The target is a transcriptional regulator from Actinomycetes, possibly one domain of it.

Target sequence: MRLGHLERSIMETLWQHPDGMFAQQLADALPSKPAVTTVLTVLVRLSHKELVSRHREGRAHLYKATEDRDAFVAESMRVALDQAGDVEAAVMRFVGTVSPEVTAALRAALREHELDGDPR

Starting minibinder sequence: MSVYERARELALEYYRRIEEEFGEEGNEELLREIREFIEEVERGELTEDEIEFRADELLESAADYGEPIFRIVAEFARRVERIIRERNQ

A model of the two together, with the target as the first chain:
């Protein structure tokens, strides 16, 4: 899943504030100081993508990231693999490009999954 | 024309546009919020900065009414921002 520059900045900020932010607070926190209307438009698009939740508080809304950064990364990886024409080839190439630290993490995660789930 | 008169007339324009294009059914609360904004401006209850803030709040409410209405209210909110910004030039 790809995020534009402002979308990424908003998500990064919301991940740092898990209790949520109002649109005015978010506009003030962003380095580019975008107009509040611009921030609102992007927040609503992110909400339609289910990356942001919104809760009405009076006349304004509190915005939160629906999941943390690691969950977003995991979902992005899954979506990328679903688009592969040949999943085996894509995974082989990916494994060939990652660090030993990532390889160790993959092995550990796969081992843990086998212990918790159906062997099939 | 004053900022107040311009904002009021703009809100009336967008109220009618939403009503005419999408009808009142299913949109009653949003239309009521726009009418409330108009009345607040007419009664002198909002400062110029509060007018912009209230337009942003209307846009947040519009997010519950689907993309076509949201885009219309976003256009309204951007035009209000321009009115306020230009008052200082």
């Amino acid at each position: 899943m790809r995020l534009g520059h402002l979308e990424r900045s908003i998500m990064e900020t919301l991940w740092q504030h898990p209790d949520g932010m109002f649109a005015q607070q978010l506009a003030d926190a962003l380095p580019s100081k975008p107009a509040v209307t611009t921030v609102l438009t992007v927040l609503v698009r992110l909400s339609h993508k289910e990356l942001v939740s919104r809760h009405r508080e009076g006349r304004a809304h509190l915005y939160k990231a629906t999941e943390d950064r690691d969950a977003f990364v995991a979902e992005s990886m899954r979506v990328a693999l679903d688009q592969a024409g040949d999943v085996e080839a894509a995974v082989m190439r990916f494994v060939g490009t990652v660090s030993p630290e990532v390889t160790a993490a993959l092995r550990a995660a796969l081992r843990e999954h086998e212990l918790d789930g159906d062997p099939r | 024309m004053s900022v107040y008169e311009r904002a009021r007339e703009l809100a009336l324009e967008y109220y009618r546009r939403i009503e005419e294009e999408f009808g009142e059914e299913g949109n009653e609360e949003l239309l009521r919020e726009i009418r409330e904004f108009i009345e607040e401006v007419e009664r002198g209850e909002l400062t110029e900065d509060e007018i912009e803030f209230r337009a942003d709040e209307l846009l947040e409410s519009a997010a519950d009414y689907g993309e076509p209405i949201f885009r219309i209210v976003a256009e309204f909110a951007r035009r209000v921002e321009r009115i306020i910004r230009e008052r200082n030039q």

Nothing was tested at the bench; all structures and effects on binding are a model's predictions.

## Mutant 1: R54E, F70K, E81N

The binder substitutions R54E in helix 3 and F70K and E81N in helix 4 were predicted to be very harmful. In the starting design, binder R54 lay against target R59, F70 covered target T41 and V44, and E81 hydrogen-bonded to target T37. The mutant could not be placed reliably. Disrupting the helix 4 contacts may have outweighed any benefit of an acid near target R59, and the starting design remained the current lead.

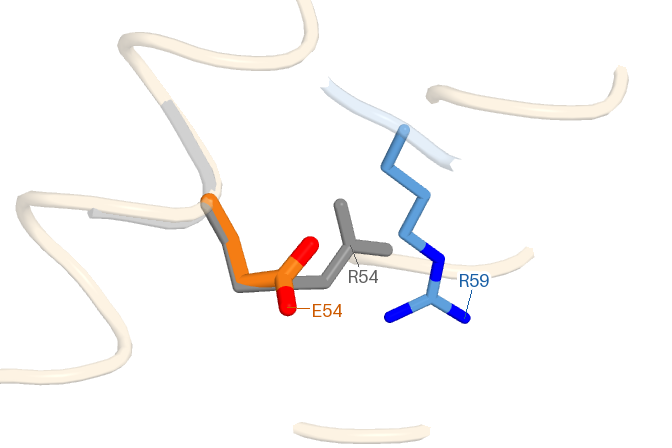
R54E near target R59, overlaid on the earlier pose, with the old side chain gray, the new one orange and the target blue. Here and below, any dashes link polar atoms that lie close in one sampled model; the text follows the consensus of the predictions, so the two can differ.

## Mutant 2: E57K

Predicted affinity fell with E57K in helix 3. The glutamate had rested against target R59, whereas the lysine mutant had no dependable binding mode. Placing a positive charge beside that arginine probably caused repulsion.

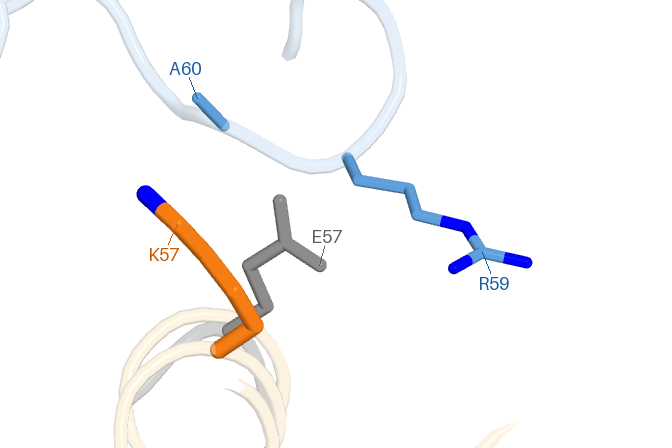
E57K beside target R59 and A60.

## Mutant 3: F53N, R54G, E60S

Together, F53N, R54G and E60S in helix 3 were expected to hurt. Binder F53 had grazed target Q24, and binder R54 had met target R59. E60 had been more deeply engaged, contacting target L40 and A60 and hydrogen-bonding with target R54, H61 and Y63. The mutant's position was uncertain; shorter side chains or a helix loosened by glycine could have been responsible.

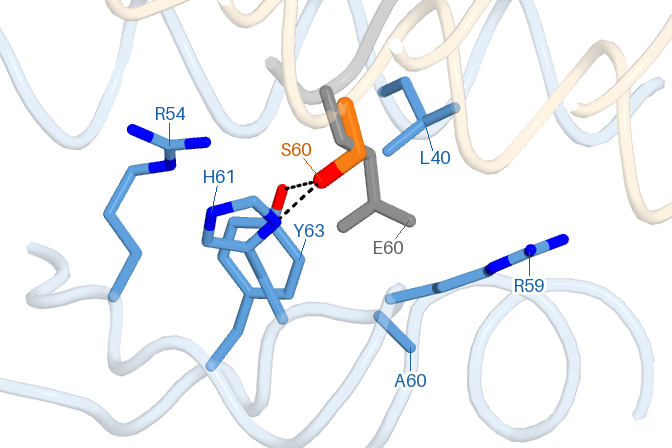
E60S among target L40, R54, R59, A60, H61 and Y63.

## Mutant 4: E57F, S61N, A74L

With E57F and S61N in helix 3 and A74L in helix 4, predicted affinity rose sharply. Where E57 had reached only target R59, F57 spread across target R56, R59, A60 and H61. N61, like the serine before it, made only glancing contacts, while L74 brushed target T37 and T41, where alanine had made no lasting contact. Binder E60 lost its packing against target A60.

An aromatic ring offers a broad surface to arginine and histidine side chains, so F57 was a plausible contributor, although its effect was not isolated. All three substitutions were carried into the current lead.

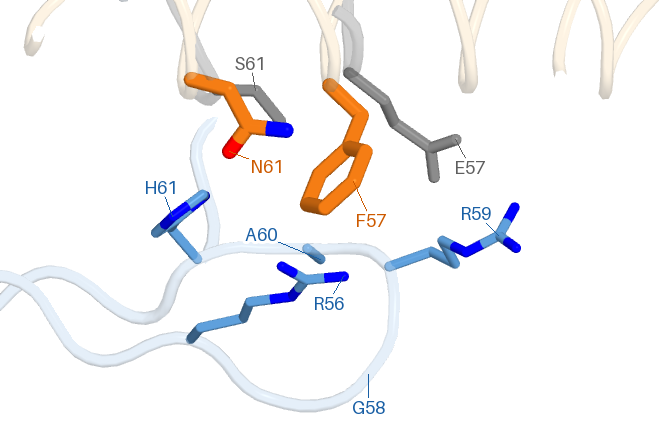
E57F and S61N with target R56, G58, R59, A60 and H61.

## Mutant 5: D49N

D49N, early in helix 3, was predicted to be harmless. Neither side chain made lasting contact with the target, which probably explained why removing the charge mattered little. It was not retained.

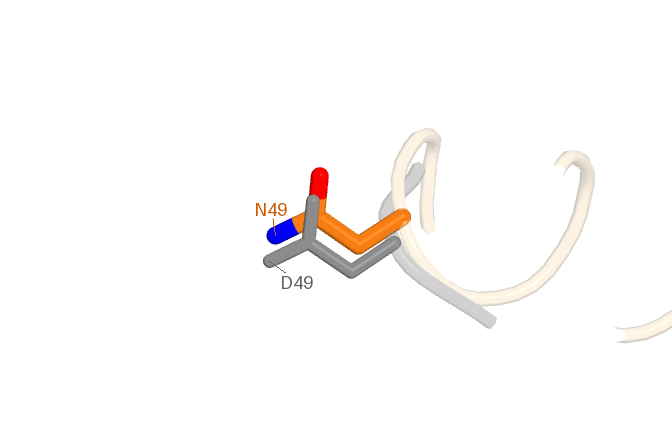
D49N, with no target residue near enough to show.

## Mutant 6: D56H

The modelled interface improved with D56H in helix 3. Both side chains sat against target V36, but in the mutant, binder L74 also settled against target T37. A largely uncharged ring may suit a nonpolar valine better than a carboxylate, which is costly to take out of water. H56 joined the current lead.

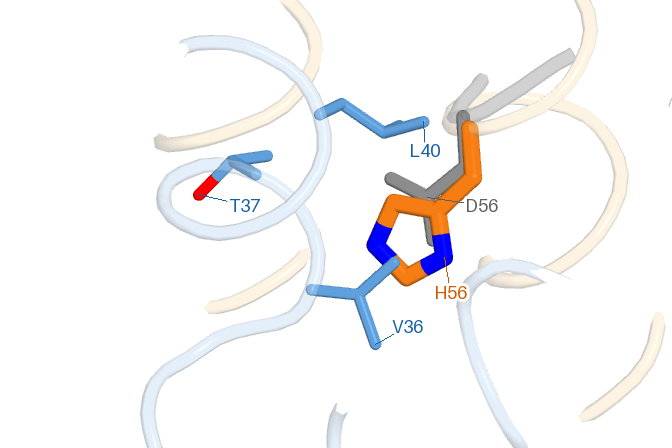
D56H near target V36, T37 and L40.

## Mutant 7: R54S

R54S in helix 3 left predicted affinity about level. The binder's arginine had pressed against the similarly charged target R59, which serine only skimmed, and N61 lost a hydrogen bond it had been making to target H61. Relief of repulsion may have balanced the lost contacts. The current lead kept its arginine.

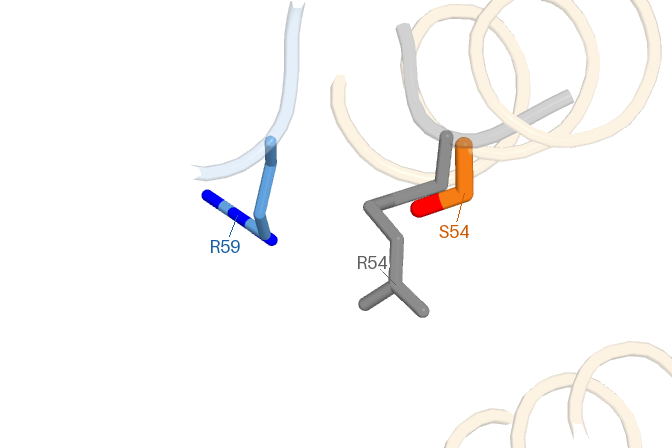
R54S beside target R59.

## Mutant 8: R78Q

In helix 4, R78Q was expected neither to help nor to hurt. Glutamine lay against target T37 as arginine had, suggesting that this contact did not need a positive charge. The substitution was not adopted.

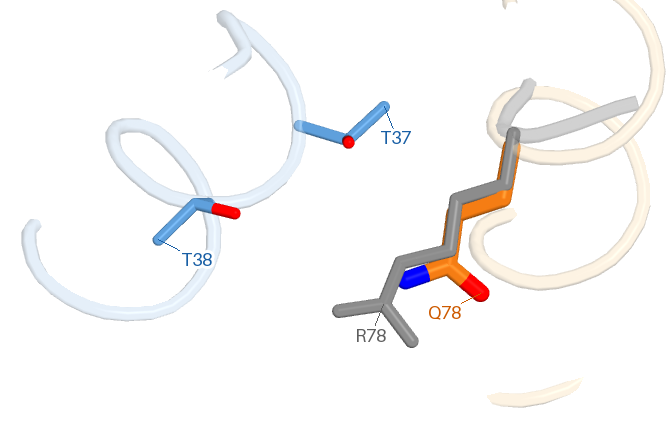
R78Q near target T37 and T38.

## Mutant 9: R54F

R54F made little difference to predicted affinity. Phenylalanine preserved the packing against target R59 without the like charge, and binder E60 gained a hydrogen bond to target H61. These apparently favorable contacts did not explain the lack of gain, and the current lead stood.

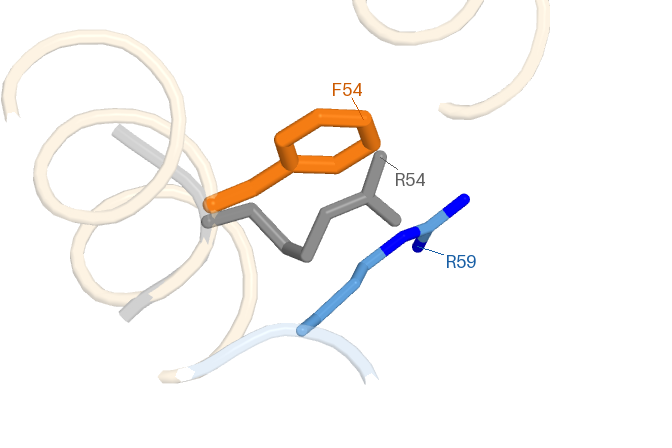
R54F next to target R59.

## Mutant 10: F53D, F57W, E81L

The modelled interface deteriorated greatly with F53D, F57W and E81L. D53 gave up the contact F53 had made with target R59. L81 merely grazed target T37, whose side chain and backbone had both hydrogen-bonded to E81. W57 kept the same partners as F57, while hydrogen bonding to target H61 shifted from binder N61 to E60. The losses at positions 53 and 81 seemed the likelier causes, though tryptophan could not be cleared.

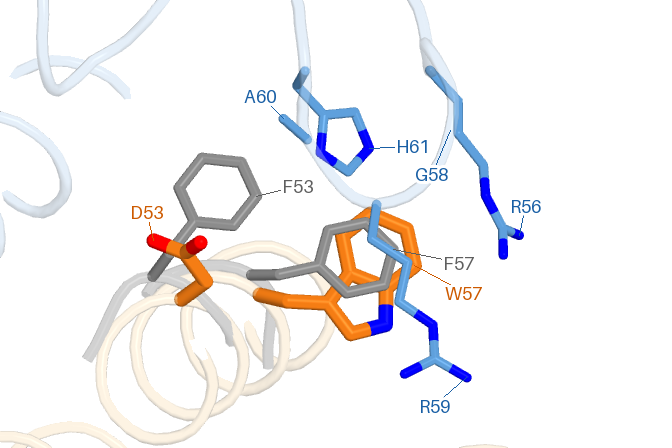
F57W and F53D with target R56, G58, R59, A60 and H61.

## Mutant 11: R54E, L74K, E81L

Combining R54E, L74K and E81L was expected to hurt severely. Binder R54 had adjoined target R59, and L74 and E81 had both engaged target T37, but no convincing complex emerged for the mutant. Position 54 had tolerated other side chains, so suspicion fell on helix 4, where lysine added charge to a packing site and leucine could not supply glutamate's hydrogen bonds.

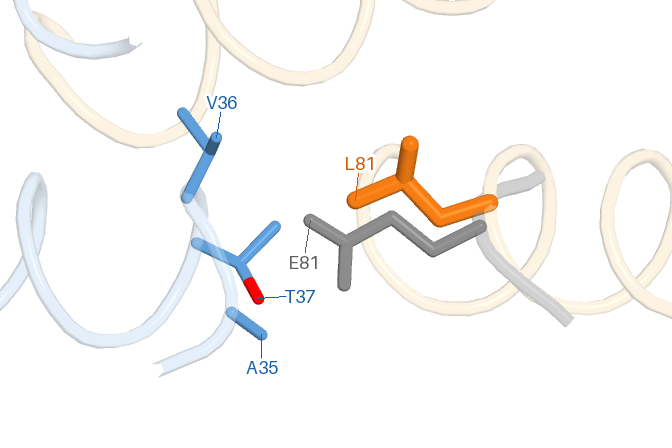
E81L overlaid on the earlier pose, near target A35, V36 and T37.

## Mutant 12: F57Y, L59V, E60I

Predicted affinity fell steeply with F57Y, L59V and E60I in helix 3. F57 had covered the region around target R59, L59 had met target T37 and L40, and E60 had nestled against target L40, H61 and Y63. The new contacts could not be assigned reliably. Valine and isoleucine branch close to the backbone and may have fitted this helix poorly, although tyrosine's added hydroxyl could also have interfered.

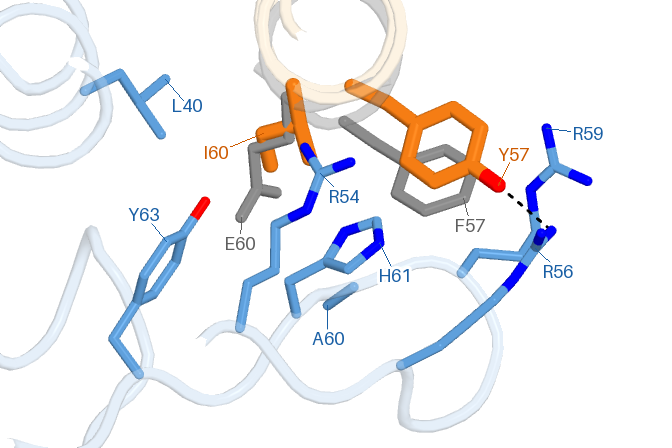
E60I and F57Y among target L40, R54, R56, R59, A60, H61 and Y63.

## Mutant 13: E40Q, R54A, E60A

E40Q in helix 2, with R54A and E60A, was predicted to be harmless. Binder positions 40 and 54 both lost touch with target R59, ending the E40 salt bridge. The new alanine at position 60 no longer reached target L40 or Y63, but kept the packing on target H61 and the backbone hydrogen bond to target R54. Despite its extensive contacts, the E60 side chain thus appeared dispensable in this combination. The current lead was unchanged.

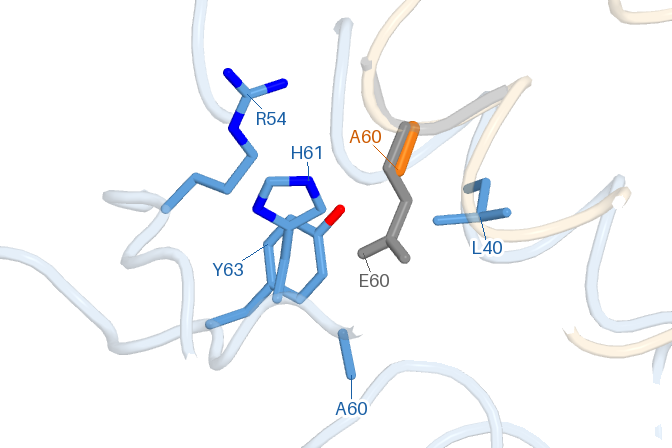
E60A with target L40, R54, A60, H61 and Y63.

## Mutant 14: R54W, F57K, E81D

With R54W, F57K and E81D, the modelled interface deteriorated badly. W54 lost contact with target R59, K57 kept only that arginine among the ring's former partners, and the shorter D81 scarcely reached target T37. The E40 salt bridge, E60's packing on target Y63 and N61's hydrogen bond also disappeared. Lysine probably suited the arginine-rich patch poorly, and aspartate seemed to preserve glutamate's charge without its reach.

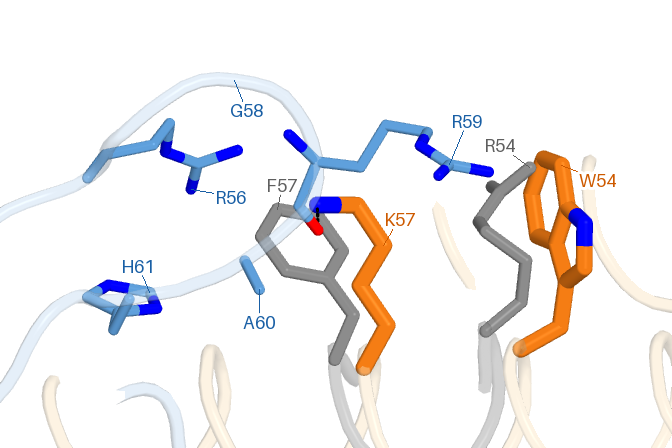
F57K and R54W near target R56, G58, R59, A60 and H61.

## Mutant 15: E40K, F57Q, E81F

The set E40K, F57Q and E81F was predicted to be highly harmful. It reversed a charge that had paired with target R59, removed the ring beside that arginine, and replaced the hydrogen-bonding partner of target T37. Any of these could have contributed, and no trustworthy bound structure was available to separate them.

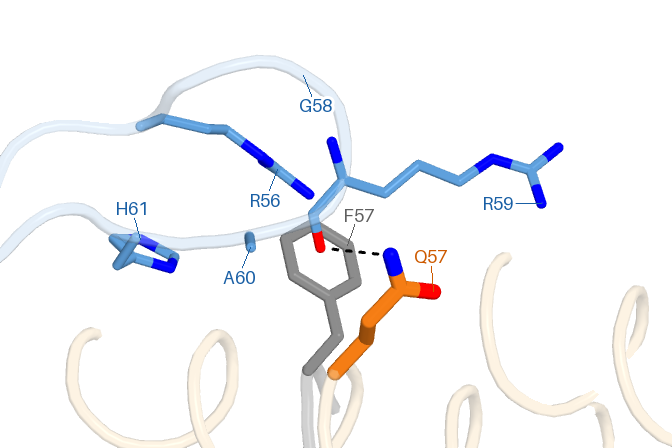
F57Q with target R56, G58, R59, A60 and H61.

## Mutant 16: E60W

E60W alone caused a large fall in predicted affinity. Glutamate had fitted among target L40, H61 and Y63, hydrogen-bonding to the tyrosine, whereas the mutant found no well-defined placement. Because alanine had been tolerated, excess bulk was a better explanation than loss of the acid.

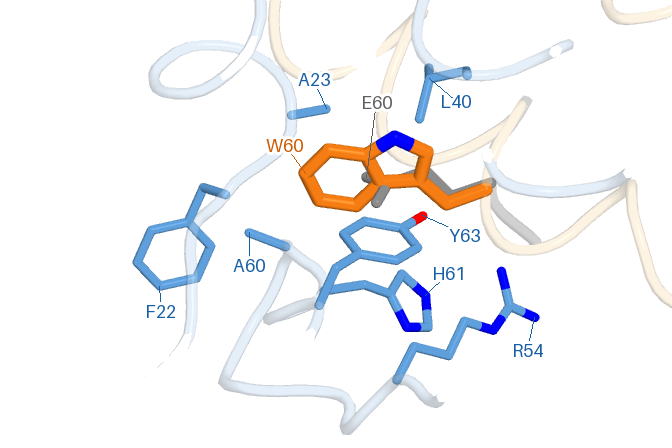
E60W overlaid on the earlier pose, among target F22, A23, L40, R54, A60, H61 and Y63.

## Mutant 17: E60L, L74K, R78M

E60L, L74K and R78M together were expected to hurt greatly. Leucine replaced the polar partner of target Y63, and the other substitutions changed side chains that had leaned on target T37. The resulting complex was too uncertain to interpret. A poorly fitting branch at position 60 or the new charge at 74 was a plausible cause.

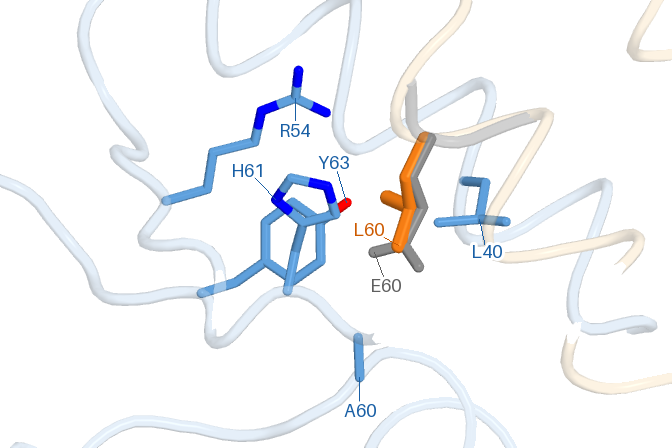
E60L overlaid on the earlier pose, with target L40, R54, A60, H61 and Y63.

## The resulting design

The best design overall was mutant 6, which carried D56H, E57F, S61N and A74L. Its interface was modelled with confidence, and its predicted binding was far better than that of the starting design.

Final sequence: MSVYERARELALEYYRRIEEEFGEEGNEELLREIREFIEEVERGELTEDEIEFRAHFLLENAADYGEPIFRIVLEFARRVERIIRERNQ

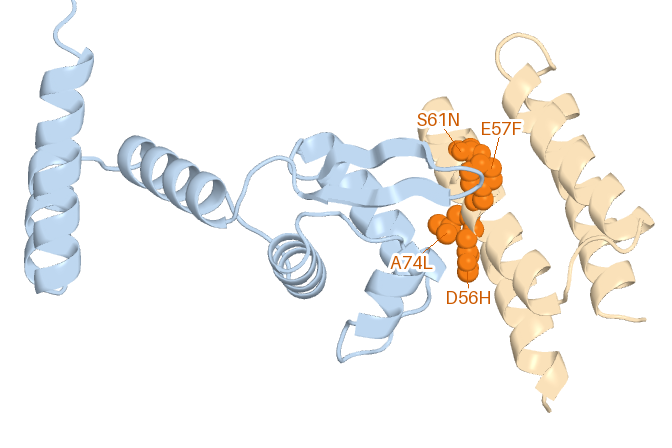
The final complex, with the target pale blue, the binder pale orange and the substituted side chains as orange spheres.

## What the target wants

The predictions favored an interface carried by binder helices 3 and 4. On helix 3, they favored phenylalanine at 57 against target R56, R59, A60 and H61, introduced together with N61 and L74, and histidine over aspartate at 56 beside target V36. F53 and L59 supplied further nonpolar packing. Position 60 accepted glutamate or, in one combination, alanine.

On helix 4, the preferred design placed F70 against target V44 and gathered L74, R78 and a long, hydrogen-bonding glutamate at 81 around target T37. Elsewhere, binder E33, E36, E40 and D64 paired with target arginines, although E40 appeared replaceable. Binder positions 49, 54 and 78 tolerated the single substitutions tried.

The predictions argued most directly against lysine at 57 and tryptophan at 60. Leucine or isoleucine at 60, lysine at 70 or 74, and every replacement of E81 also accompanied large predicted losses, but always alongside other substitutions, so their individual costs remained uncertain.